Designing a nanobody against a Labeo rohita GIMAP7-like GTPase

A lone phenylalanine, set in a loop rich in alanines and acidic residues, is the most distinctive residue of this site on GTPase IMAP family member 7-like isoform X1 from Labeo rohita. The binder is a nanobody (VHH) of 121 residues.

Target sequence: MSKEQPPQMRIVLLGSSVSENSLVGNFILGRAAFDSEAPPDVVERVTGRLKDRHVMIINSPQLLQTNISDHQITQTVRECVHLSDPGPHVIVLLLKH

Starting nanobody: QVQLVESGGGLVQAGGSLRLSCAASGFTSSDLRLWWYRQAPGKEREWVAAIYSDLGRTWYADSVKGRFTISRDNAKNTVYLQMNSLKPEDTAVYYCNVKTYDEGGTLKNYWGQGTQVTVSA

Structure prediction before any mutation:
């Protein structure tokens, strides 16, 4: 690999809180890139840099909610897989304590 | 200079239809995230529909699924909200919102002035 640009790293953030997921995503990117007031069913894809690496973060703050329906799970998983094509490198689970 | 201009609101009978438009200009990026919100008197503003330019993805609030359709005309840089089977509960001021990134990669929100939709029984 003689290219100067690092490879794309695709990260999926799964959680149950829009505000907490946004804080983690913003921390990774070092900027206010995620909308902490977005509806939880919106899956956001944001690109940026972590150190010198190009990263893509797919944020799904609804998927780990206890009241999520099977239909919503299926739809959200399909969206995350599609947005992360050919698939994520890292999946981060933001669990409630 | 960013501008968002909504139009197409008005008075309509229950069961009727309206099409709202949001013309967006002055944005430096073609990767825009366009949203429709609404606010009824005495209520908090609520999300209605969104369209993202990346893959044409759309999202709808449960209260409008099957009745409202969001679409985009890229040539005119205009987003539409087709509202069918309108109910008195849809009465509200409808706002266009665009989310986009500044040069530093920070998400910024831009709001239109709103257009009134009134649905009579």

All structures and binding outcomes here are computational estimates, and none has been measured. Residues are numbered sequentially along each chain, not by an antibody scheme. Each round alters the current lead, which at first is the starting nanobody.

Round 1. The variant with glutamate in place of Arg57, in CDR2, is predicted to be a weaker binder than the current lead. The replacement reverses a charge, but neither design can be placed reliably on the target, so no contact explains the loss. Arg57 stays.

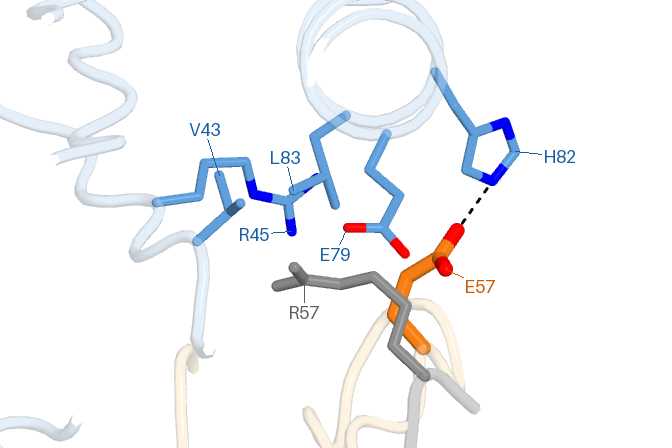
Glutamate (orange) in place of binder Arg57 (gray), with target Val43, Arg45, Glu79, His82 and Leu83 in blue. Only one of the repeated predictions is pictured each time, with dashes for its possible hydrogen bonds; some don't hold up in repeat predictions, and the text doesn't count them.

Round 2. With proline in place of Arg57, the prediction is a binder likely looser than the current lead. Proline removes the positive charge and restricts the CDR2 backbone, though there is again no dependable model of the complex to show whether either matters. It is dropped.

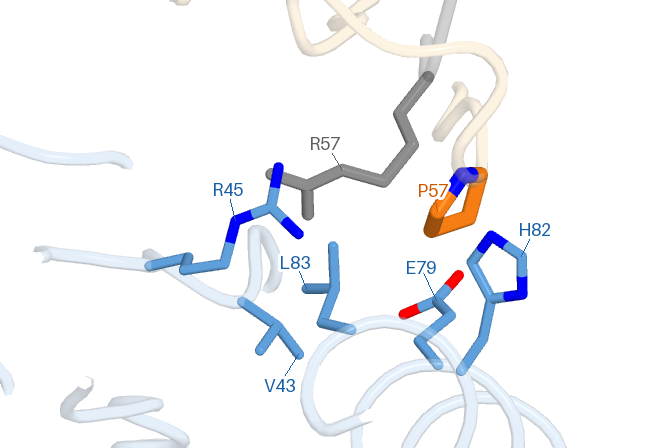
Proline in place of binder Arg57, with target Val43, Arg45, Glu79, His82 and Leu83.

Round 3. Introducing histidine in place of Arg33 (CDR1), asparagine in place of Tyr52 (CDR2) and lysine in place of Tyr101 (CDR3) lowers the predicted affinity. The binding mode remains uncertain, and the effects of the replacements cannot be separated. The starting nanobody remains the current lead.

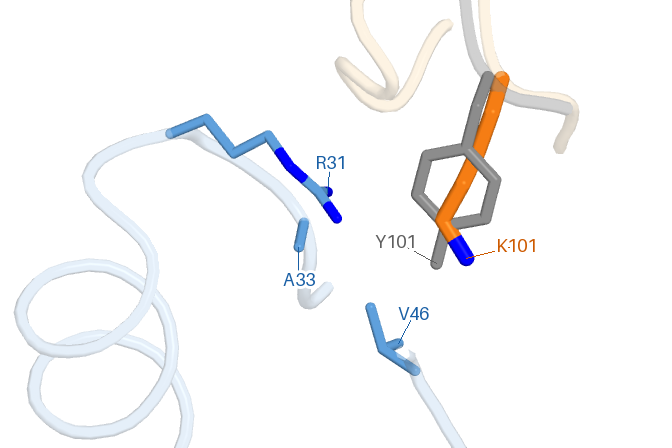
Lysine in place of binder Tyr101, with target Arg31, Ala33 and Val46.

Round 4. Phenylalanine in place of Tyr101 gives a stronger predicted binder than the current lead. The nanobody now takes a well-defined position, with this CDR3 ring resting against target Ala33 and Val46. Only a hydroxyl has been removed, which suggests that this small nonpolar patch accommodates a bare ring better than one with a polar tip. Phe101 is carried forward.

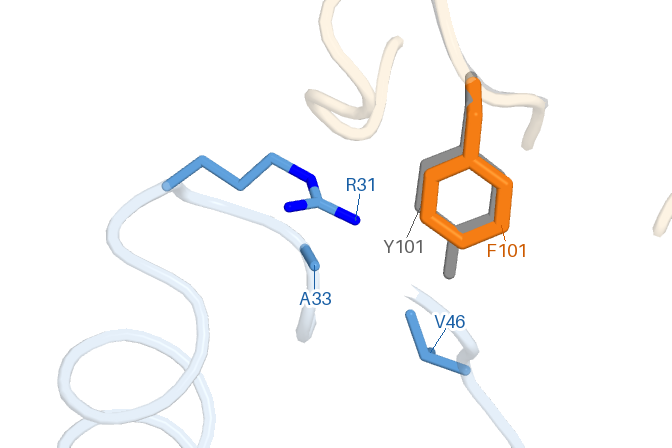
Phenylalanine in place of binder Tyr101, with target Arg31, Ala33 and Val46.

Round 5. For isoleucine in place of Leu55, in CDR2, binding is expected to be far looser than in the current lead. The leucine only grazes target Leu83, yet the variant loses its defined placement. So light a contact does not explain the drop, although isoleucine's branching next to the backbone may disturb the loop. Leu55 stays.

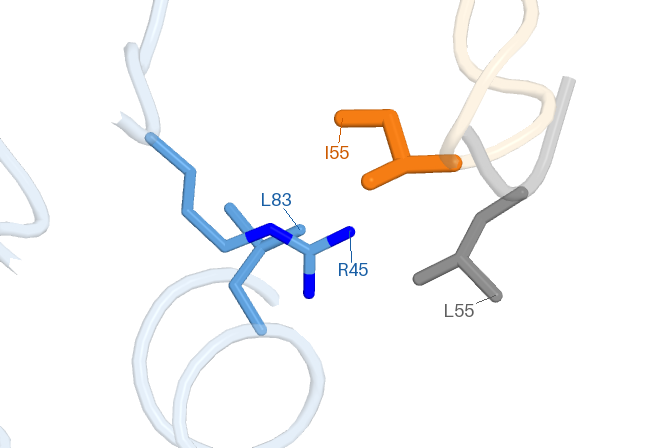
Isoleucine in place of binder Leu55, with target Arg45 and Leu83.

Round 6. Introducing aspartate in place of Gly104, in CDR3, leaves the predicted affinity about the same. Both residues hydrogen-bond to target Arg31 through their backbone, and the new carboxylate forms no salt bridge. Elsewhere, binder Arg57 loses its packing against target Glu79 at no evident net cost. The replacement is not adopted.

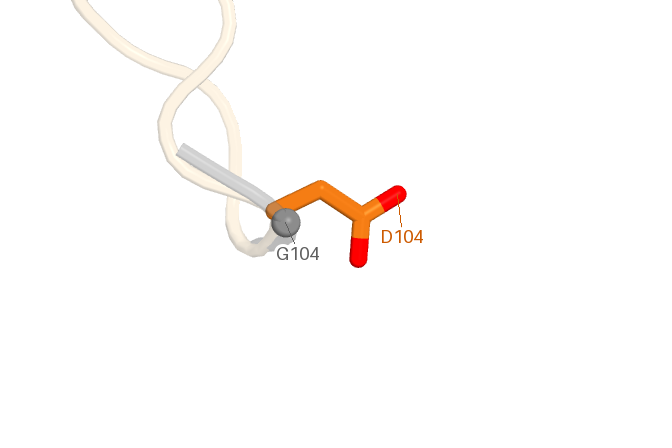
Aspartate in place of binder Gly104, with no target residue near enough to be drawn.

Round 7. The variant with serine in place of Asp54, tyrosine in place of Leu55 and tyrosine in place of Phe101 is a far weaker predicted binder than the current lead. Beforehand, binder Asp54 forms a salt bridge with target Arg45, Leu55 brushes target Leu83, and Phe101 covers target Ala33 and Val46. Afterwards there is no reliable arrangement. Removing the charge and restoring the hydroxyl of round 4 are both plausible costs, but neither is isolated here. All three replacements are discarded.

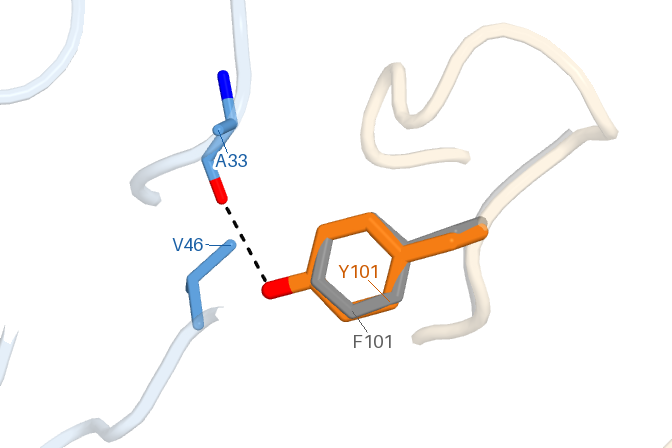
Tyrosine in place of binder Phe101, with target Ala33 and Val46.

Round 8. With lysine in place of Arg57, the computed outcome is much looser binding. In the current lead, the arginine hydrogen-bonds to the backbone of target Val43, forms a salt bridge with target Glu79, and lies against both Glu79 and Leu83. The lysine variant cannot be positioned with confidence. Charge alone therefore seems insufficient, perhaps because the broad guanidinium group can engage helix and loop together in a way that a single amine cannot. Arg57 is kept.

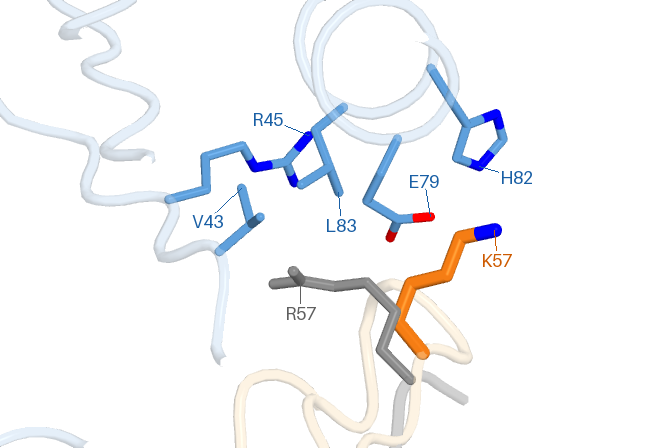
Lysine in place of binder Arg57, with target Val43, Arg45, Glu79, His82 and Leu83.

Round 9. Introducing serine in place of Asn109, in CDR3, greatly raises the predicted affinity. The asparagine just reaches target Asp35, whereas the serine has no lasting contact. Further away, binder Trp59 gains packing against target Val43, Tyr52 gives up its hydrogen bond and packing with target Glu44, and Gly104 loses its backbone bond to target Arg31. The smaller residue may let the nanobody settle differently, but these contacts do not account for so large a gain. Ser109 joins the current lead.

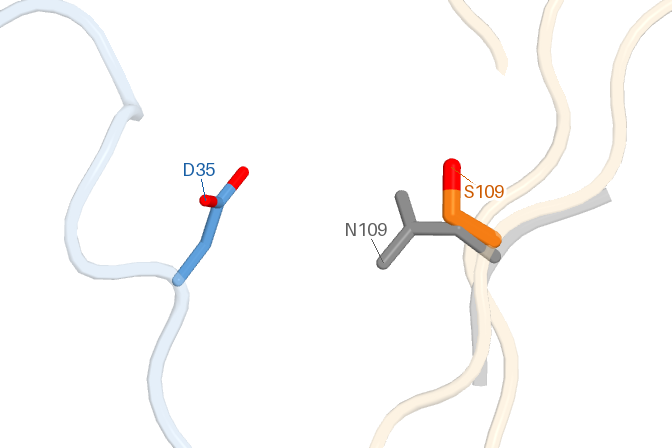
Serine in place of binder Asn109, with target Asp35.

Round 10. Set against the current lead, the variant with methionine in place of Phe101 is a far weaker predicted binder. Methionine still meets target Ala33 and Val46, but packing is lost between binder Arg57 and target Glu79 and between binder Trp59 and target Val43. Taken with round 4, this suggests that the position needs a side chain that is flat and rigid as well as nonpolar, possibly to keep CDR2 seated. Phe101 stays.

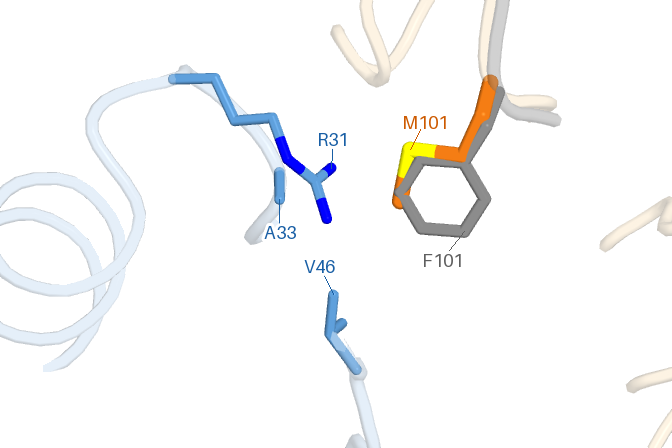
Methionine in place of binder Phe101, with target Arg31, Ala33 and Val46.

Round 11. For glutamine in place of Arg33, in CDR1, the prediction is a far looser binder. The arginine forms a salt bridge with target Glu44 and a hydrogen bond to the backbone of target Arg45, both on a strand. The variant has no trustworthy binding mode. Glutamine is shorter and neutral, so the missing charge pair is a likely cause. Arg33 is retained.

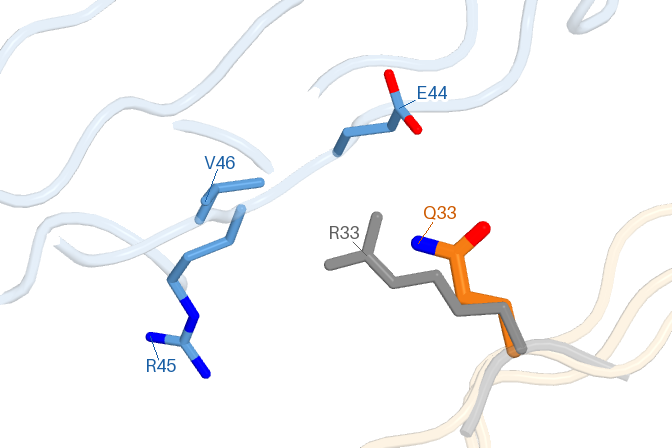
Glutamine in place of binder Arg33, laid onto the earlier design's pose, with target Glu44, Arg45 and Val46.

Round 12. Introducing valine in place of Trp59, in CDR2, sharply lowers the predicted affinity. The tryptophan lies across target Val42 and Val43 and hydrogen-bonds to the backbone of target Asp41, while the valine variant finds no clear placement. Valine is hydrophobic too, but it probably offers too little surface, and its side chain cannot donate a hydrogen bond. Trp59 stays.

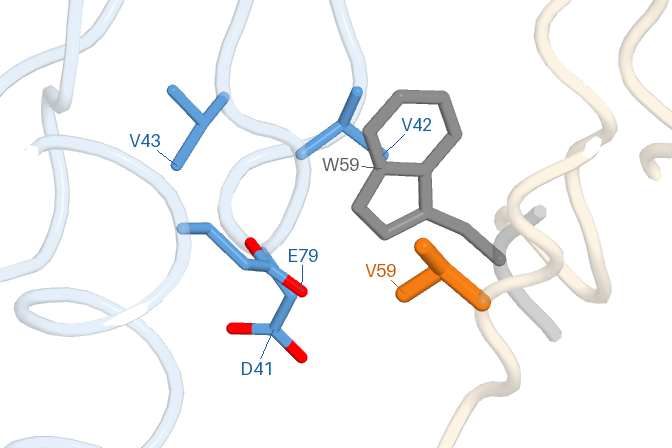
Valine in place of binder Trp59, with target Asp41, Val42, Val43 and Glu79.

Round 13. Aspartate in place of Gly104, now alongside Ser109, gives a binder predicted to be about equivalent to the current lead. Either residue makes only glancing contact with target Arg31. As in round 6, an acid here gains no salt bridge to that arginine, presumably because it sits at the fringe of the interface. Gly104 is kept.

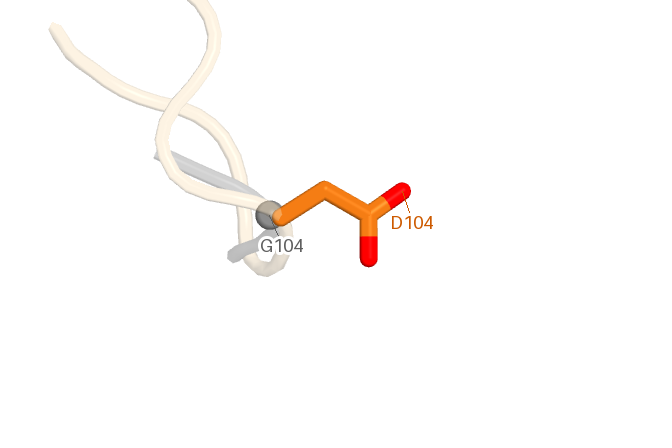
Aspartate in place of binder Gly104, with no target residue close enough to appear.

Round 14. With glutamine in place of Trp59, modelled binding is far looser than in the current lead. Glutamine still touches target Val42 and Val43, but its hydrogen bond goes to the backbone of Val43 instead of Asp41. Binder Trp47, in the framework, gains contact with target Val42, while binder Lys99 loses packing against target Asp35. Together with round 12, this implies that the indole's breadth matters, since neither a small hydrophobe nor a flexible donor substitutes for it. Trp59 again stays.

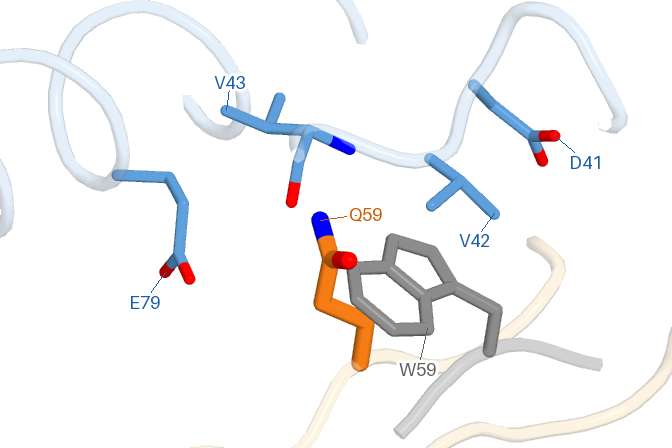
Glutamine in place of binder Trp59, with target Asp41, Val42, Val43 and Glu79.

Round 15. Introducing aspartate in place of Leu55 lowers the predicted affinity. The leucine skims target Arg45, His82 and Leu83, and the aspartate keeps only the light contacts with Arg45 and Leu83. Neighbouring binder Asp54 loses its salt bridge to target Arg45, and binder Arg57 and Trp59 lose packing against target Glu79 and Val43, respectively. A second acid appears to upset the existing charge pair instead of reinforcing it. Leu55 is retained.

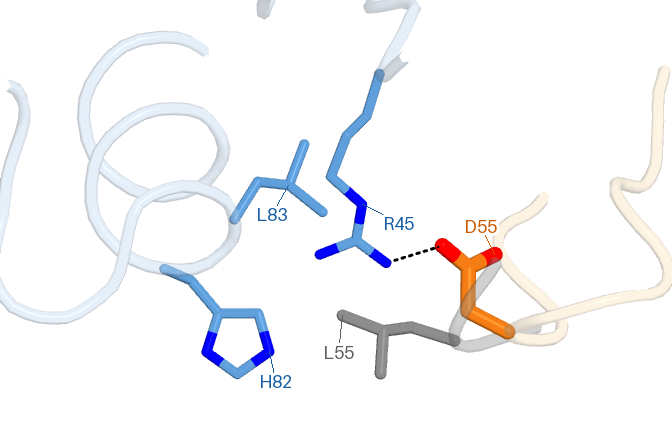
Aspartate in place of binder Leu55, with target Arg45, His82 and Leu83.

Round 16. The variant with phenylalanine in place of Tyr52, in CDR2, is a stronger predicted binder than the current lead. Both rings rest on target Val42. Binder Trp59 gains packing against target Asp41, while binder Trp35 loses its packing against target Val42. The tyrosine has lacked its hydrogen bond to target Glu44 since round 9, so removing the hydroxyl may spare the cost of burying an unpaired polar group. Phe52 is carried forward.

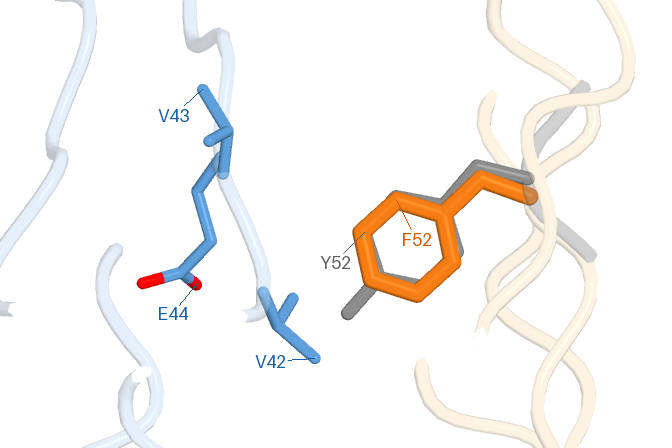
Phenylalanine in place of binder Tyr52, with target Val42, Val43 and Glu44.

Round 17. With tyrosine in place of Trp35 (CDR1), serine in place of Thr100 and asparagine in place of Thr106 (both CDR3), the prediction is a tighter binder. Trp35 contacts target Ala38 and Pro39, and the smaller tyrosine keeps only Pro39. Position 100 has no persistent contact either way. Asn106 lies against target Ala32 as the threonine does, and adds a hydrogen bond to its backbone. Binder Trp47 and Phe52 gain packing against target Asp41 and Glu44, respectively, while binder Leu107 loses its packing against target Ala33. The new bond may help, but no single replacement can be credited. All three enter the current lead.

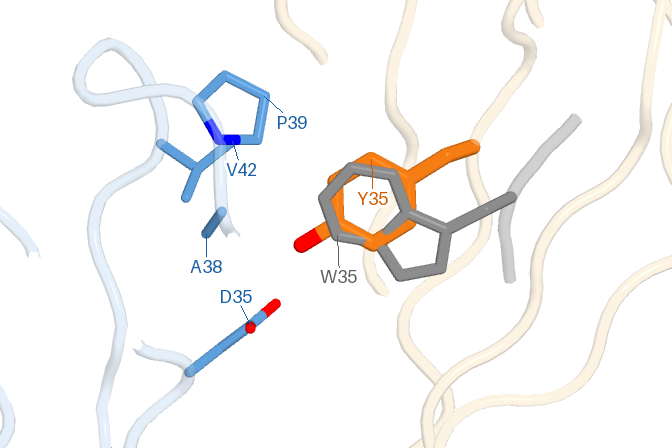
Tyrosine in place of binder Trp35, with target Asp35, Ala38, Pro39 and Val42.

Round 18. Introducing valine in place of Lys99, tyrosine in place of Asn106 and serine in place of Leu107, all in CDR3, greatly lowers the predicted affinity. In the current lead, Lys99 forms a salt bridge with target Asp35, and both Lys99 and Leu107 press against that residue. Asn106 and the backbone of Leu107 hydrogen-bond to the backbone of target Ala32. The variant has no dependable placement, probably because this hold on the target loop is disrupted, though each replacement's share is unknown. None is kept.

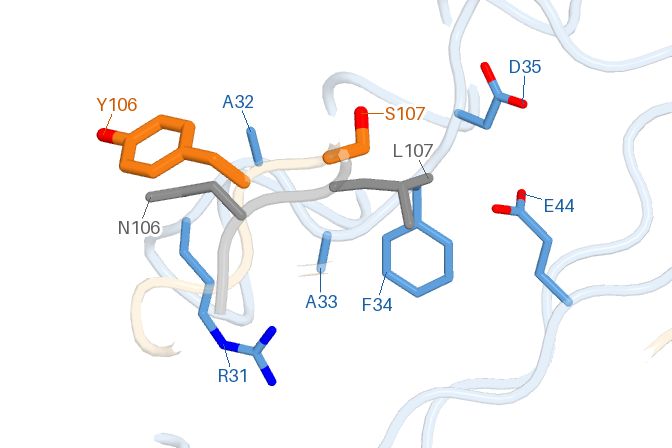
Serine in place of binder Leu107 and tyrosine in place of binder Asn106, laid onto the earlier design's pose, with target Arg31, Ala32, Ala33, Phe34, Asp35 and Glu44.

The best design overall comes from round 17 and differs from the start by Tyr35, Phe52, Ser100, Phe101, Asn106 and Ser109. It is predicted to bind far better than the starting nanobody, with a confidently modelled interface.

Final nanobody: QVQLVESGGGLVQAGGSLRLSCAASGFTSSDLRLYWYRQAPGKEREWVAAIFSDLGRTWYADSVKGRFTISRDNAKNTVYLQMNSLKPEDTAVYYCNVKSFDEGGNLKSYWGQGTQVTVSA

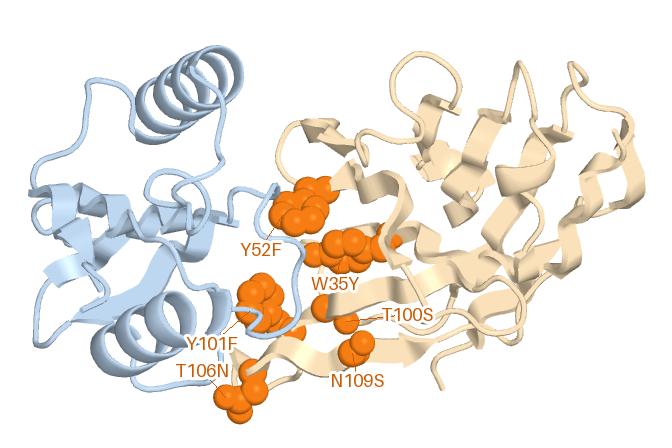
The whole final complex, with the target pale blue, the binder pale orange and the side chains that differ from the start as orange spheres.

Against this target, the predictions favor aromatic packing combined with matched charges. Binder positions 101 and 52 do best with phenylalanine, the first on target Ala33 and Val46 and the second on target Val42 and Glu44. Binder position 59 prefers tryptophan across target Asp41 to Val43, and binder Tyr35 and Trp47 cover target Pro39. Binder Arg33, Asp54, Arg57 and Lys99 pair with target Glu44, Arg45, Glu79 and Asp35, respectively, though only the arginines are tested singly. Binder residues 105 to 107 hydrogen-bond to target Arg31 and Ala32, and serine is favored over asparagine at binder position 109.

In the binder, the predictions disfavor a ring hydroxyl at 52 or 101, methionine at 101, smaller side chains at 59, isoleucine or aspartate at 55, and the loss of Arg33 or Arg57, the latter even to lysine. An acid at 104 brings no expected benefit.